Mutations in a minibinder against UPF0335 protein FG93_01368

One arginine stood out in the helical binding site of UPF0335 protein FG93_01368: it served both as a packing surface for a leucine of the starting binder and as a salt-bridge partner for one of its glutamates. All structures and outcomes described here were predicted by computation, and none was verified by measurement.

Target sequence: MDDPVQGDQLKSIVQRIERLEEEKKTIADDIKEVYAEAKGNGYDVKVLRKVVALRKRDLNERQEEEAILELYLQAVGESA

Starting minibinder, 72 residues: DDEDDWDEDLEEEIEEALESLDEETEEFLEELAEMAEAGESSEALEKAADKFIRQNRKKLIDQMAEIVAGDD

Structure prediction before any mutation:
């Protein structure tokens, strides 16, 4: 308690954070791969994103109500 | 709805999100080192790391979902 082994503990924590970084990279790569495969199969990216957005609205529940409201507020505030 | 060209922006949005999250990680690692030099307990260090890891992972998932769903 008074004399912790700081070097080993810091290494352990850094390793956990490095694992998180690998997970982030893997998720991002997976998304890019799914996206590239859809493009190669002839899907338009704009159409794909609209389908995902429509399905997200279709799946909304009470807790998703706030997420959808925030999405709507962003669209109004950004007014492209 | 947004009917403008989005093709090339998707990959840039993914890269910007990763870069932003990586910057948060670097800032946290610096904060962690300062906490260790200040003599914070190992329990405090682990609690801060657990919280950061959970929040950073959640941010990634939320940002990717918004990117895929077309958030503008």
């Amino acid at each position: 308690m008074d004399d912790p082994v700081q070097g080993d503990q810091l290494k352990s924590i850094v390793q956990r954070i490095e694992r998180l970084e690998e997970e982030k990279k893997t998720i991002a790569d997976d998304i890019k791969e799914v996206y590239a495969e859809a493009k190669g199969n002839g899907y338009d990216v704009k159409v794909l994103r609209k389908v995902v957005a429509l399905r997200k609205r279709d799946l909304n529940e009470r807790q998703e109500e706030e997420a959808i409201l925030e999405l709507y507020l962003q669209a109004v505030g950004e007014s492209a | 709805d947004d009917e403008d060209d989005w093709d090339e922006d998707l990959e840039e949005e993914i890269e910007e999100a990763l870069e932003s999250l990586d910057e948060e990680t670097e800032e946290f690692l610096e904060e962690l080192a300062e906490m260790a030099e200040a003599g914070e307990s190992s329990e405090a260090l682990e609690k801060a790391a657990d919280k950061f890891i959970r929040q950073n992972r959640k941010k990634l998932i939320d940002q990717m979902a918004e990117i895929v769903a077309g958030d503008d």

The binder laid two helices against the target. On helix 1, L10 and E13 met that arginine, target R49, while F28, L32 and A36 covered target I17, I13 and L10. Helix 2 placed I53, L60, M64 and V68 along a largely nonpolar strip that included target L20, I27, I31 and V52. Binder D50 and R57 formed salt bridges with target R16 and E23, respectively. Each variant was made from the best design so far and compared with it.

1. Applied to the starting binder, D2R was predicted to be neutral for binding. Position 2 lay in the binder's N-terminal loop, where neither aspartate nor arginine kept a lasting contact with the target. This probably explained why reversing the charge mattered so little. The starting design was kept.

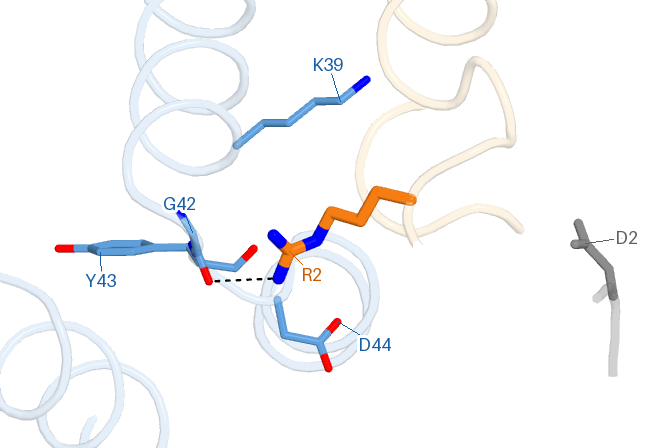
D2R near target K39, G42, Y43 and D44, with the old binder laid onto the new pose, the old side chain in gray, the new one in orange and target residues in blue. Throughout, dashed lines are the polar contacts of just the one model drawn; only those that persist from model to model count as bonds in the text.

2. With G70S in place, the target was predicted to be engaged better than by the starting design. Glycine, in the loop after binder helix 2, had only grazed target R49, whereas serine brushed R49, K50 and A53. These light contacts may have helped, as may serine's less flexible backbone. G70S was carried forward.

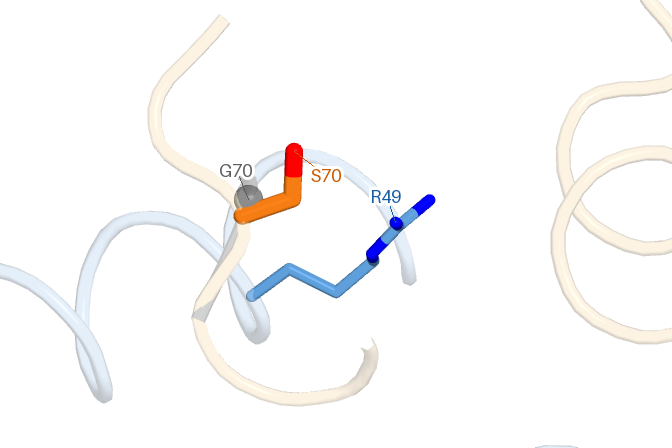
G70S beside target R49.

3. The A69L variant seemed, by prediction, to bind less strongly than the best design so far. Binder A69, at the end of helix 2, had rested against target V52 and A53. With leucine there, the binder could not be placed reliably. The space between the helices probably suited a methyl group better than a bulky side chain, and alanine was retained.

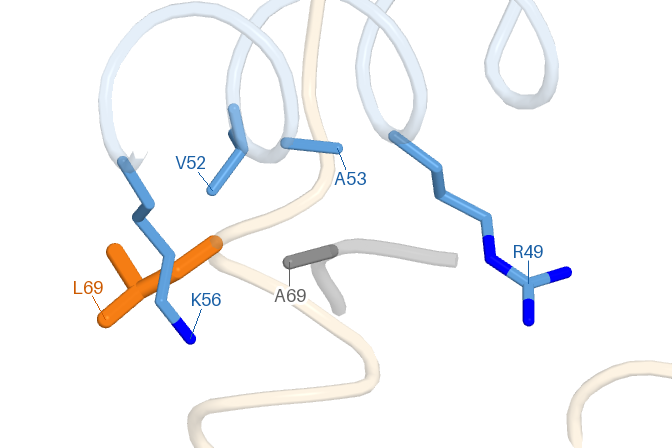
A69L laid onto the earlier design's pose, with target R49, V52, A53 and K56.

4. Predicted binding after W6L and I67A together was greatly reduced. Binder W6 in helix 1 had lain against target V45 and K46, and I67 in helix 2 had made a backbone hydrogen bond with target R49. No dependable bound arrangement emerged. Both mutations removed nonpolar bulk, but their effects could not be separated, and both were dropped.

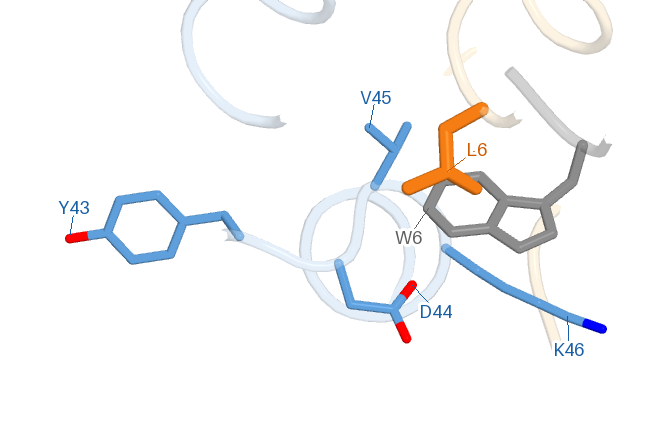
W6L on the earlier design's pose, near target Y43, D44, V45 and K46.

5. For the R57P variant, the computed verdict was a severely impaired binder. R57, within binder helix 2, had leaned on target L20 and paired with target E23. Proline offered no charge for that pairing and no amide hydrogen for the helix, so it plausibly damaged both contact and fold. The variant's position on the target was uncertain, and it was discarded.

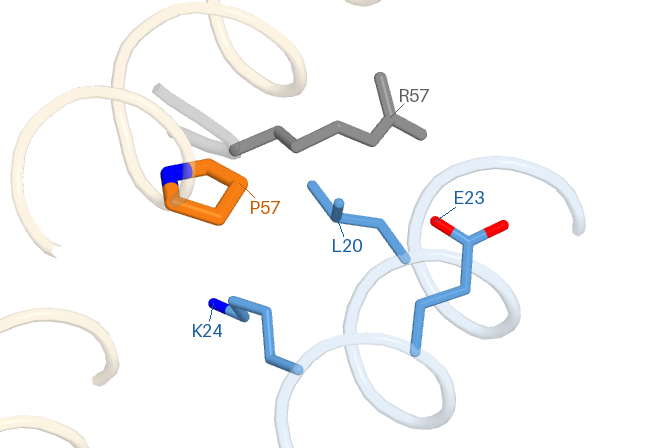
R57P on the earlier design's pose, with target L20, E23 and K24.

6. The variant with E15W and A69I was assessed, and the prediction was strongly detrimental. Binder E15 in helix 1 had formed a salt bridge with target K32, and A69 had fitted against target V52 and A53. No trustworthy complex was obtained. Crowding at position 69 would agree with variant 3, but losing the glutamate could also have contributed. Neither mutation was kept.

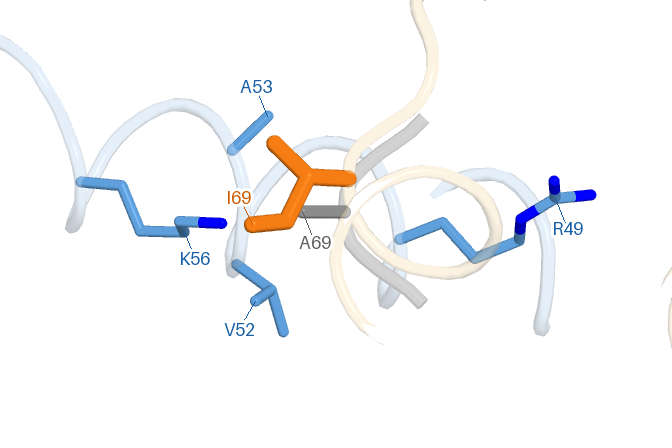
A69I overlaid on the earlier design's pose, beside target R49, V52, A53 and K56.

7. Applied to the best design so far, V68L was predicted to be detrimental to binding. Leucine, late in binder helix 2, still touched target I31 and Y35, but the backbone hydrogen bond with Y35 disappeared. Binder L10 also parted from target R49, and binder E46 from target I13, although binder E11 gained a salt bridge with target K32. The longer side chain may have shifted the binder's seating, and valine stayed.

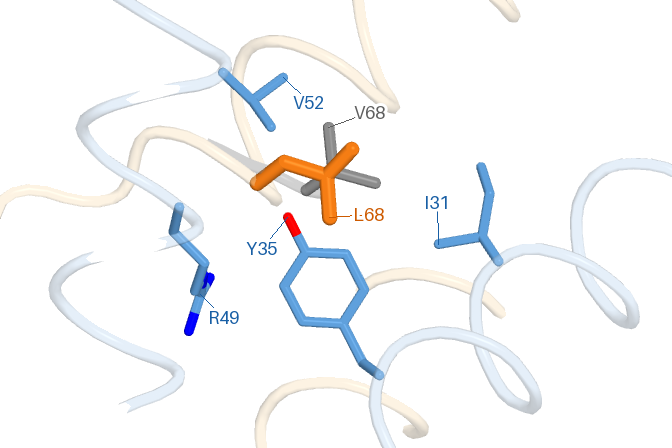
V68L among target I31, Y35, R49 and V52.

8. With I67Y in place, modelled engagement of the target was far worse than with the best design so far. Binder I67 had been linked to target R49 by a backbone hydrogen bond, and the variant had no well-defined placement. The aromatic ring may have fitted poorly at this end of helix 2, though a backbone contact alone did not explain so large an effect. Isoleucine was retained.

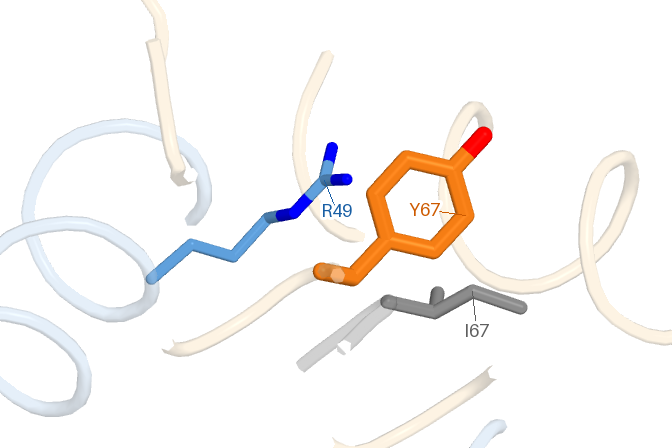
I67Y on the earlier design's pose, next to target R49.

9. The I53L variant was expected to bind about as strongly as the best design so far. From binder helix 2, leucine met the same target residues as isoleucine: R16, I17 and L20. Binder W6, S70 and D71 gained contacts with target K39, K50 and R57, respectively, while binder E46 and L60 lost theirs with target I13 and I27. The site apparently accepted either isomer, and the mutation was not adopted.

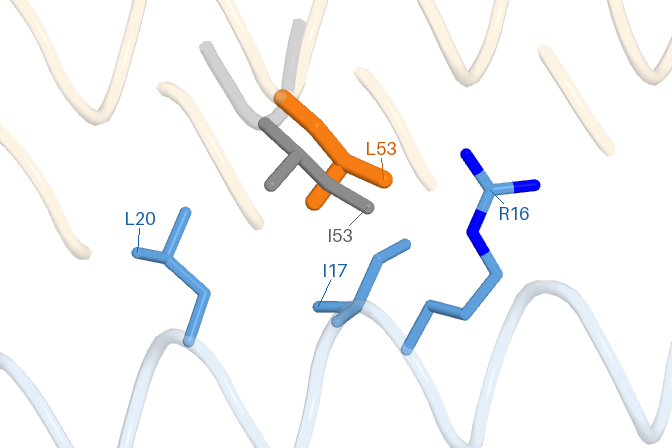
I53L against target R16, I17 and L20.

10. After I14A and A49L, computed binding fell sharply. I14 in binder helix 1 had nestled among target A28, I31 and K32, and A49 in helix 2 had faced target I13. The new complex could not be modelled with confidence. One mutation may have left a gap and the other caused crowding, but neither was tested alone. The pair was rejected.

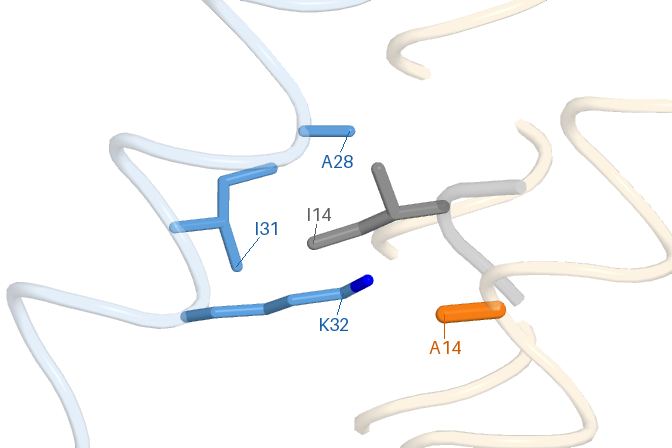
I14A with target A28, I31 and K32.

11. For the variant combining W6F and I53F, the predicted verdict was a much weaker binder. Binder W6 had contacted target V45 and K46, and I53 had sat among target R16, I17 and L20. The first side chain shrank and the second became a larger, rigid ring. The variant lacked a reliable bound structure, and this comparison alone could not divide the loss between the mutations. Both were dropped.

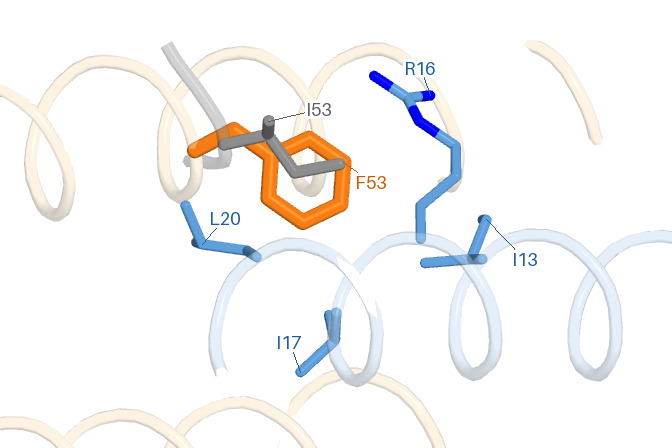
I53F with target I13, R16, I17 and L20.

12. Assessment of the L18E variant gave a prediction of weaker binding. L18 in binder helix 1 had covered target K24 and A28, and with glutamate the binder's placement became uncertain. Although a lysine was nearby, this spot probably favored nonpolar packing against the alanine and the lysine's hydrocarbon stem over a charge partner. Leucine stayed.

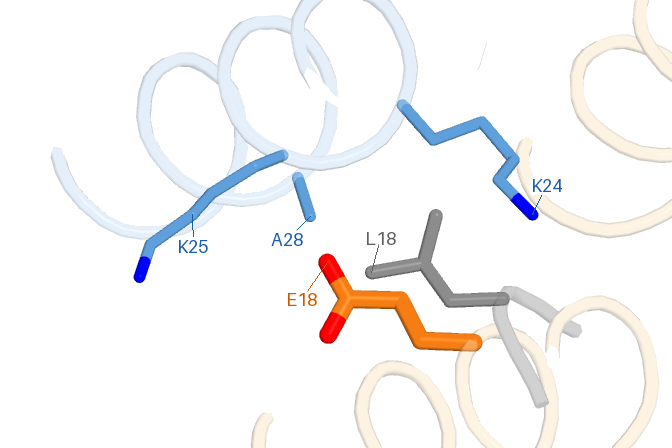
L18E near target K24, K25 and A28.

13. Applied together, L10Q and E46K were predicted to harm binding. Binder L10 in helix 1 had packed against target Y35 and R49. Binder E46 in helix 2 had hydrogen-bonded to target Q9, touched I13 and formed a salt bridge with R16. No convincing pose remained. Either a polar group at a packing position or a positive charge facing R16 could have been responsible, and neither mutation was kept.

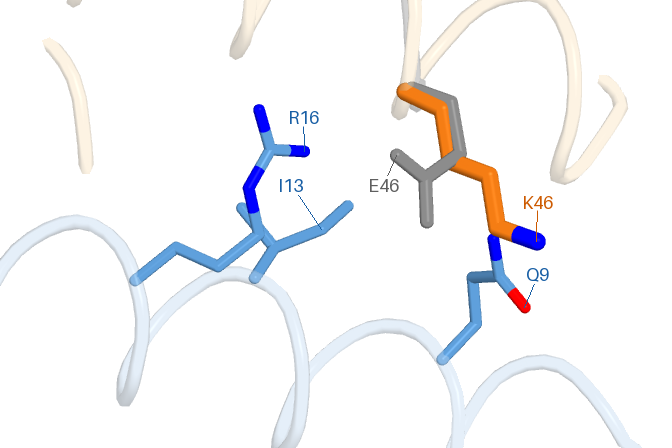
E46K laid onto the earlier design's pose, with target Q9, I13 and R16.

14. With E15D in place, the target was predicted to be engaged about as well as by the best design so far. The shorter aspartate preserved the salt bridge from binder helix 1 to target K32, suggesting that either acid could reach the flexible lysine. Binder E46 lost its contact with target I13 at no evident cost. Glutamate was retained.

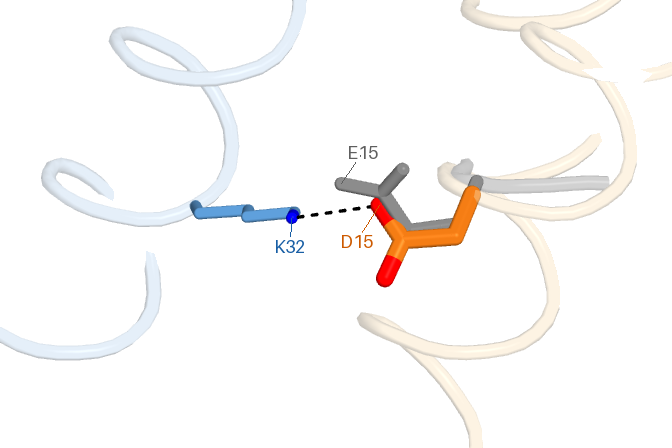
E15D beside target K32.

15. The I53F variant appeared in the model to bind far less strongly than the best design so far. Binder I53 had fitted against target R16, I17 and L20, whereas phenylalanine yielded no reliable complex. Since leucine had been tolerated, the ring's size or shape was the likely obstacle. This mutation was enough for a large loss like that in variant 11, without W6F, and was rejected.

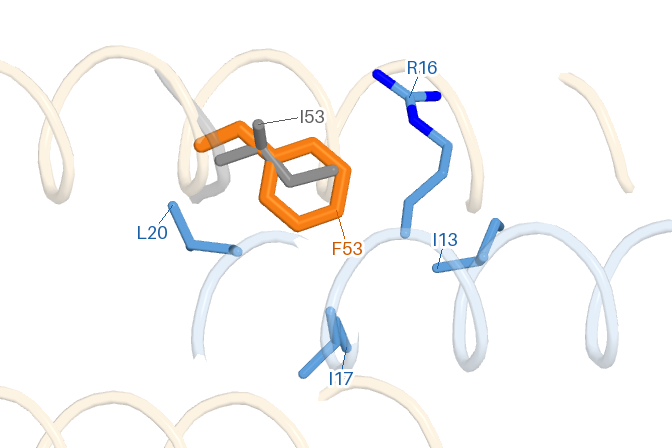
I53F among target I13, R16, I17 and L20.

16. Predicted binding after L60H was improved. Histidine, in binder helix 2, preserved leucine's packing against target K24 and I27 and added a hydrogen bond to the K24 backbone. Binder M64 gained a contact with target A28, while binder L10 lost one with target R49. A ring able both to pack and to hydrogen-bond probably suited this partly polar spot. L60H was carried forward with G70S.

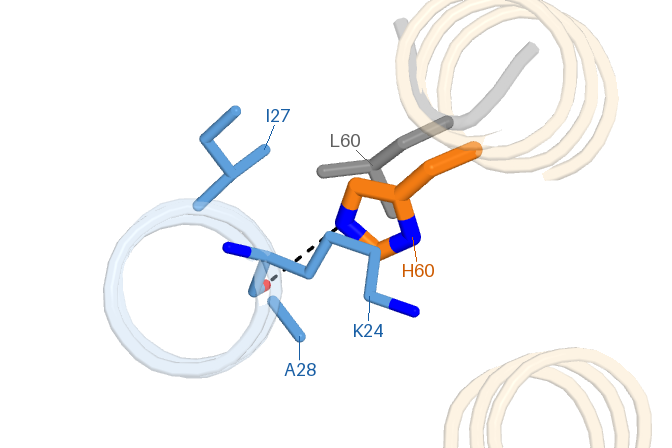
L60H with target K24, I27 and A28.

17. For the variant with R57K and D71V, the computed verdict was an impaired binder. Lysine at binder position 57 maintained the contact with target L20 and the salt bridge with E23. In the binder's C-terminal loop, D71 had only skimmed target K50 and A53, whereas valine settled against K50. Binder S70 also gained a backbone hydrogen bond with target R49. These contacts did not explain the decline, and both mutations were dropped.

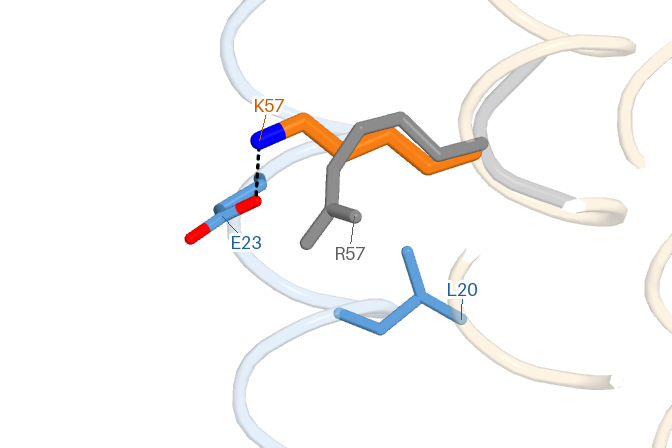
R57K beside target L20 and E23.

18. The E13V variant was assessed, and its predicted effect was detrimental. E13 in binder helix 1 had formed a salt bridge with target R49, whereas the short, uncharged valine made no persistent target contact. Neighboring binder I14 also lost touch with target I31. Removal of the charge pair was the likeliest cause, and glutamate stayed.

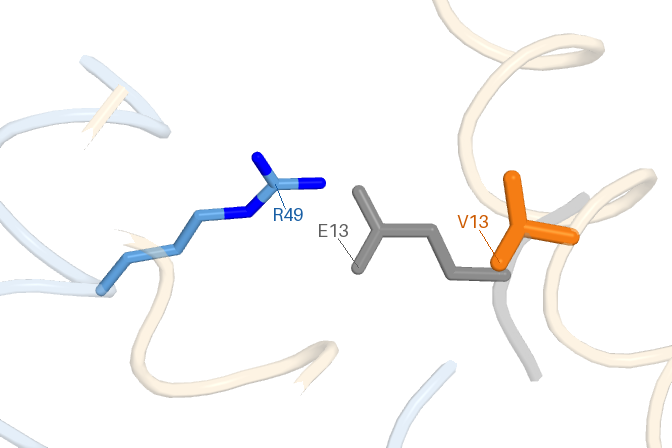
E13V near target R49.

19. Applied together, W6D and D7Y were predicted to benefit binding. Early in binder helix 1, W6 had touched target V45; aspartate instead lay against K46, close to the like charge of target D44. Binder D7 had paired with target K39, whereas tyrosine spread across target Y35, A36, K39 and V45 and hydrogen-bonded to the K32 backbone. Binder D4 took up a salt bridge with K39, and binder L10 regained target R49. The tyrosine's broad contact was a plausible source of the gain, but neither mutation was isolated. Both were carried forward.

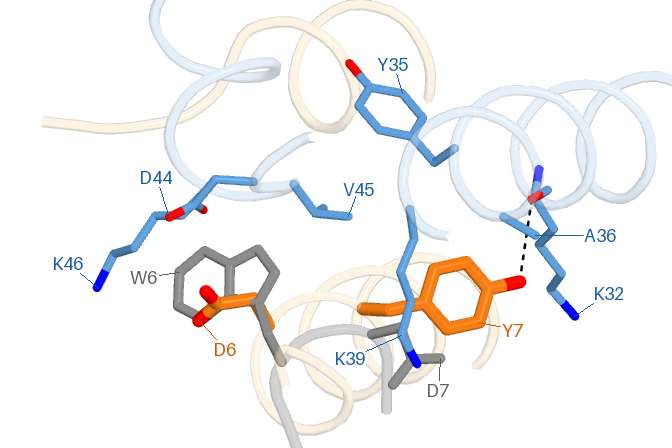
W6D and D7Y with target K32, Y35, A36, K39, D44, V45 and K46.

The best design overall combined W6D, D7Y, L60H and G70S. It was predicted to be a far better binder than the starting design, and its interface was modelled with confidence.

Final sequence: DDEDDDYEDLEEEIEEALESLDEETEEFLEELAEMAEAGESSEALEKAADKFIRQNRKKHIDQMAEIVASDD

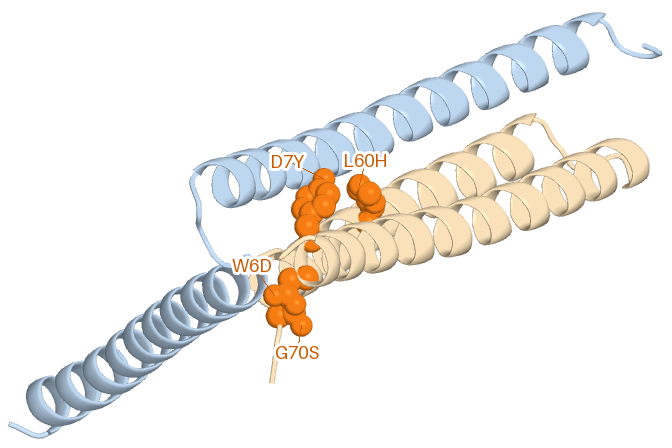
The whole final complex, with the target in pale blue, the binder in pale orange and the side chains that differ from the start as orange spheres.

For this target, the predictions favored a long row of closely sized nonpolar side chains. On the binder, that meant isoleucine or leucine at 53, leucine at 18, isoleucine at 67, valine at 68 and alanine at 69. Binder L10, I14 and A49 also belonged to the row, though they were changed only in double mutants, while F28, L32 and M64 made contacts but went untested. The favored additions were histidine at 60, which both packed and hydrogen-bonded, serine at 70, and tyrosine at 7 together with aspartate at 6.

Beside that row, the predictions favored complementary charges, most clearly binder E13 against target R49. Either acid at binder position 15 served for target K32, and the final model also paired binder E46 and D50 with target R16 and binder R57 with target E23. The changes to avoid, by prediction, were aromatic rings at binder positions 53 and 67, extra bulk at 68 or 69, an acid at 18, loss of the acid at 13, and proline at 57 within helix 2.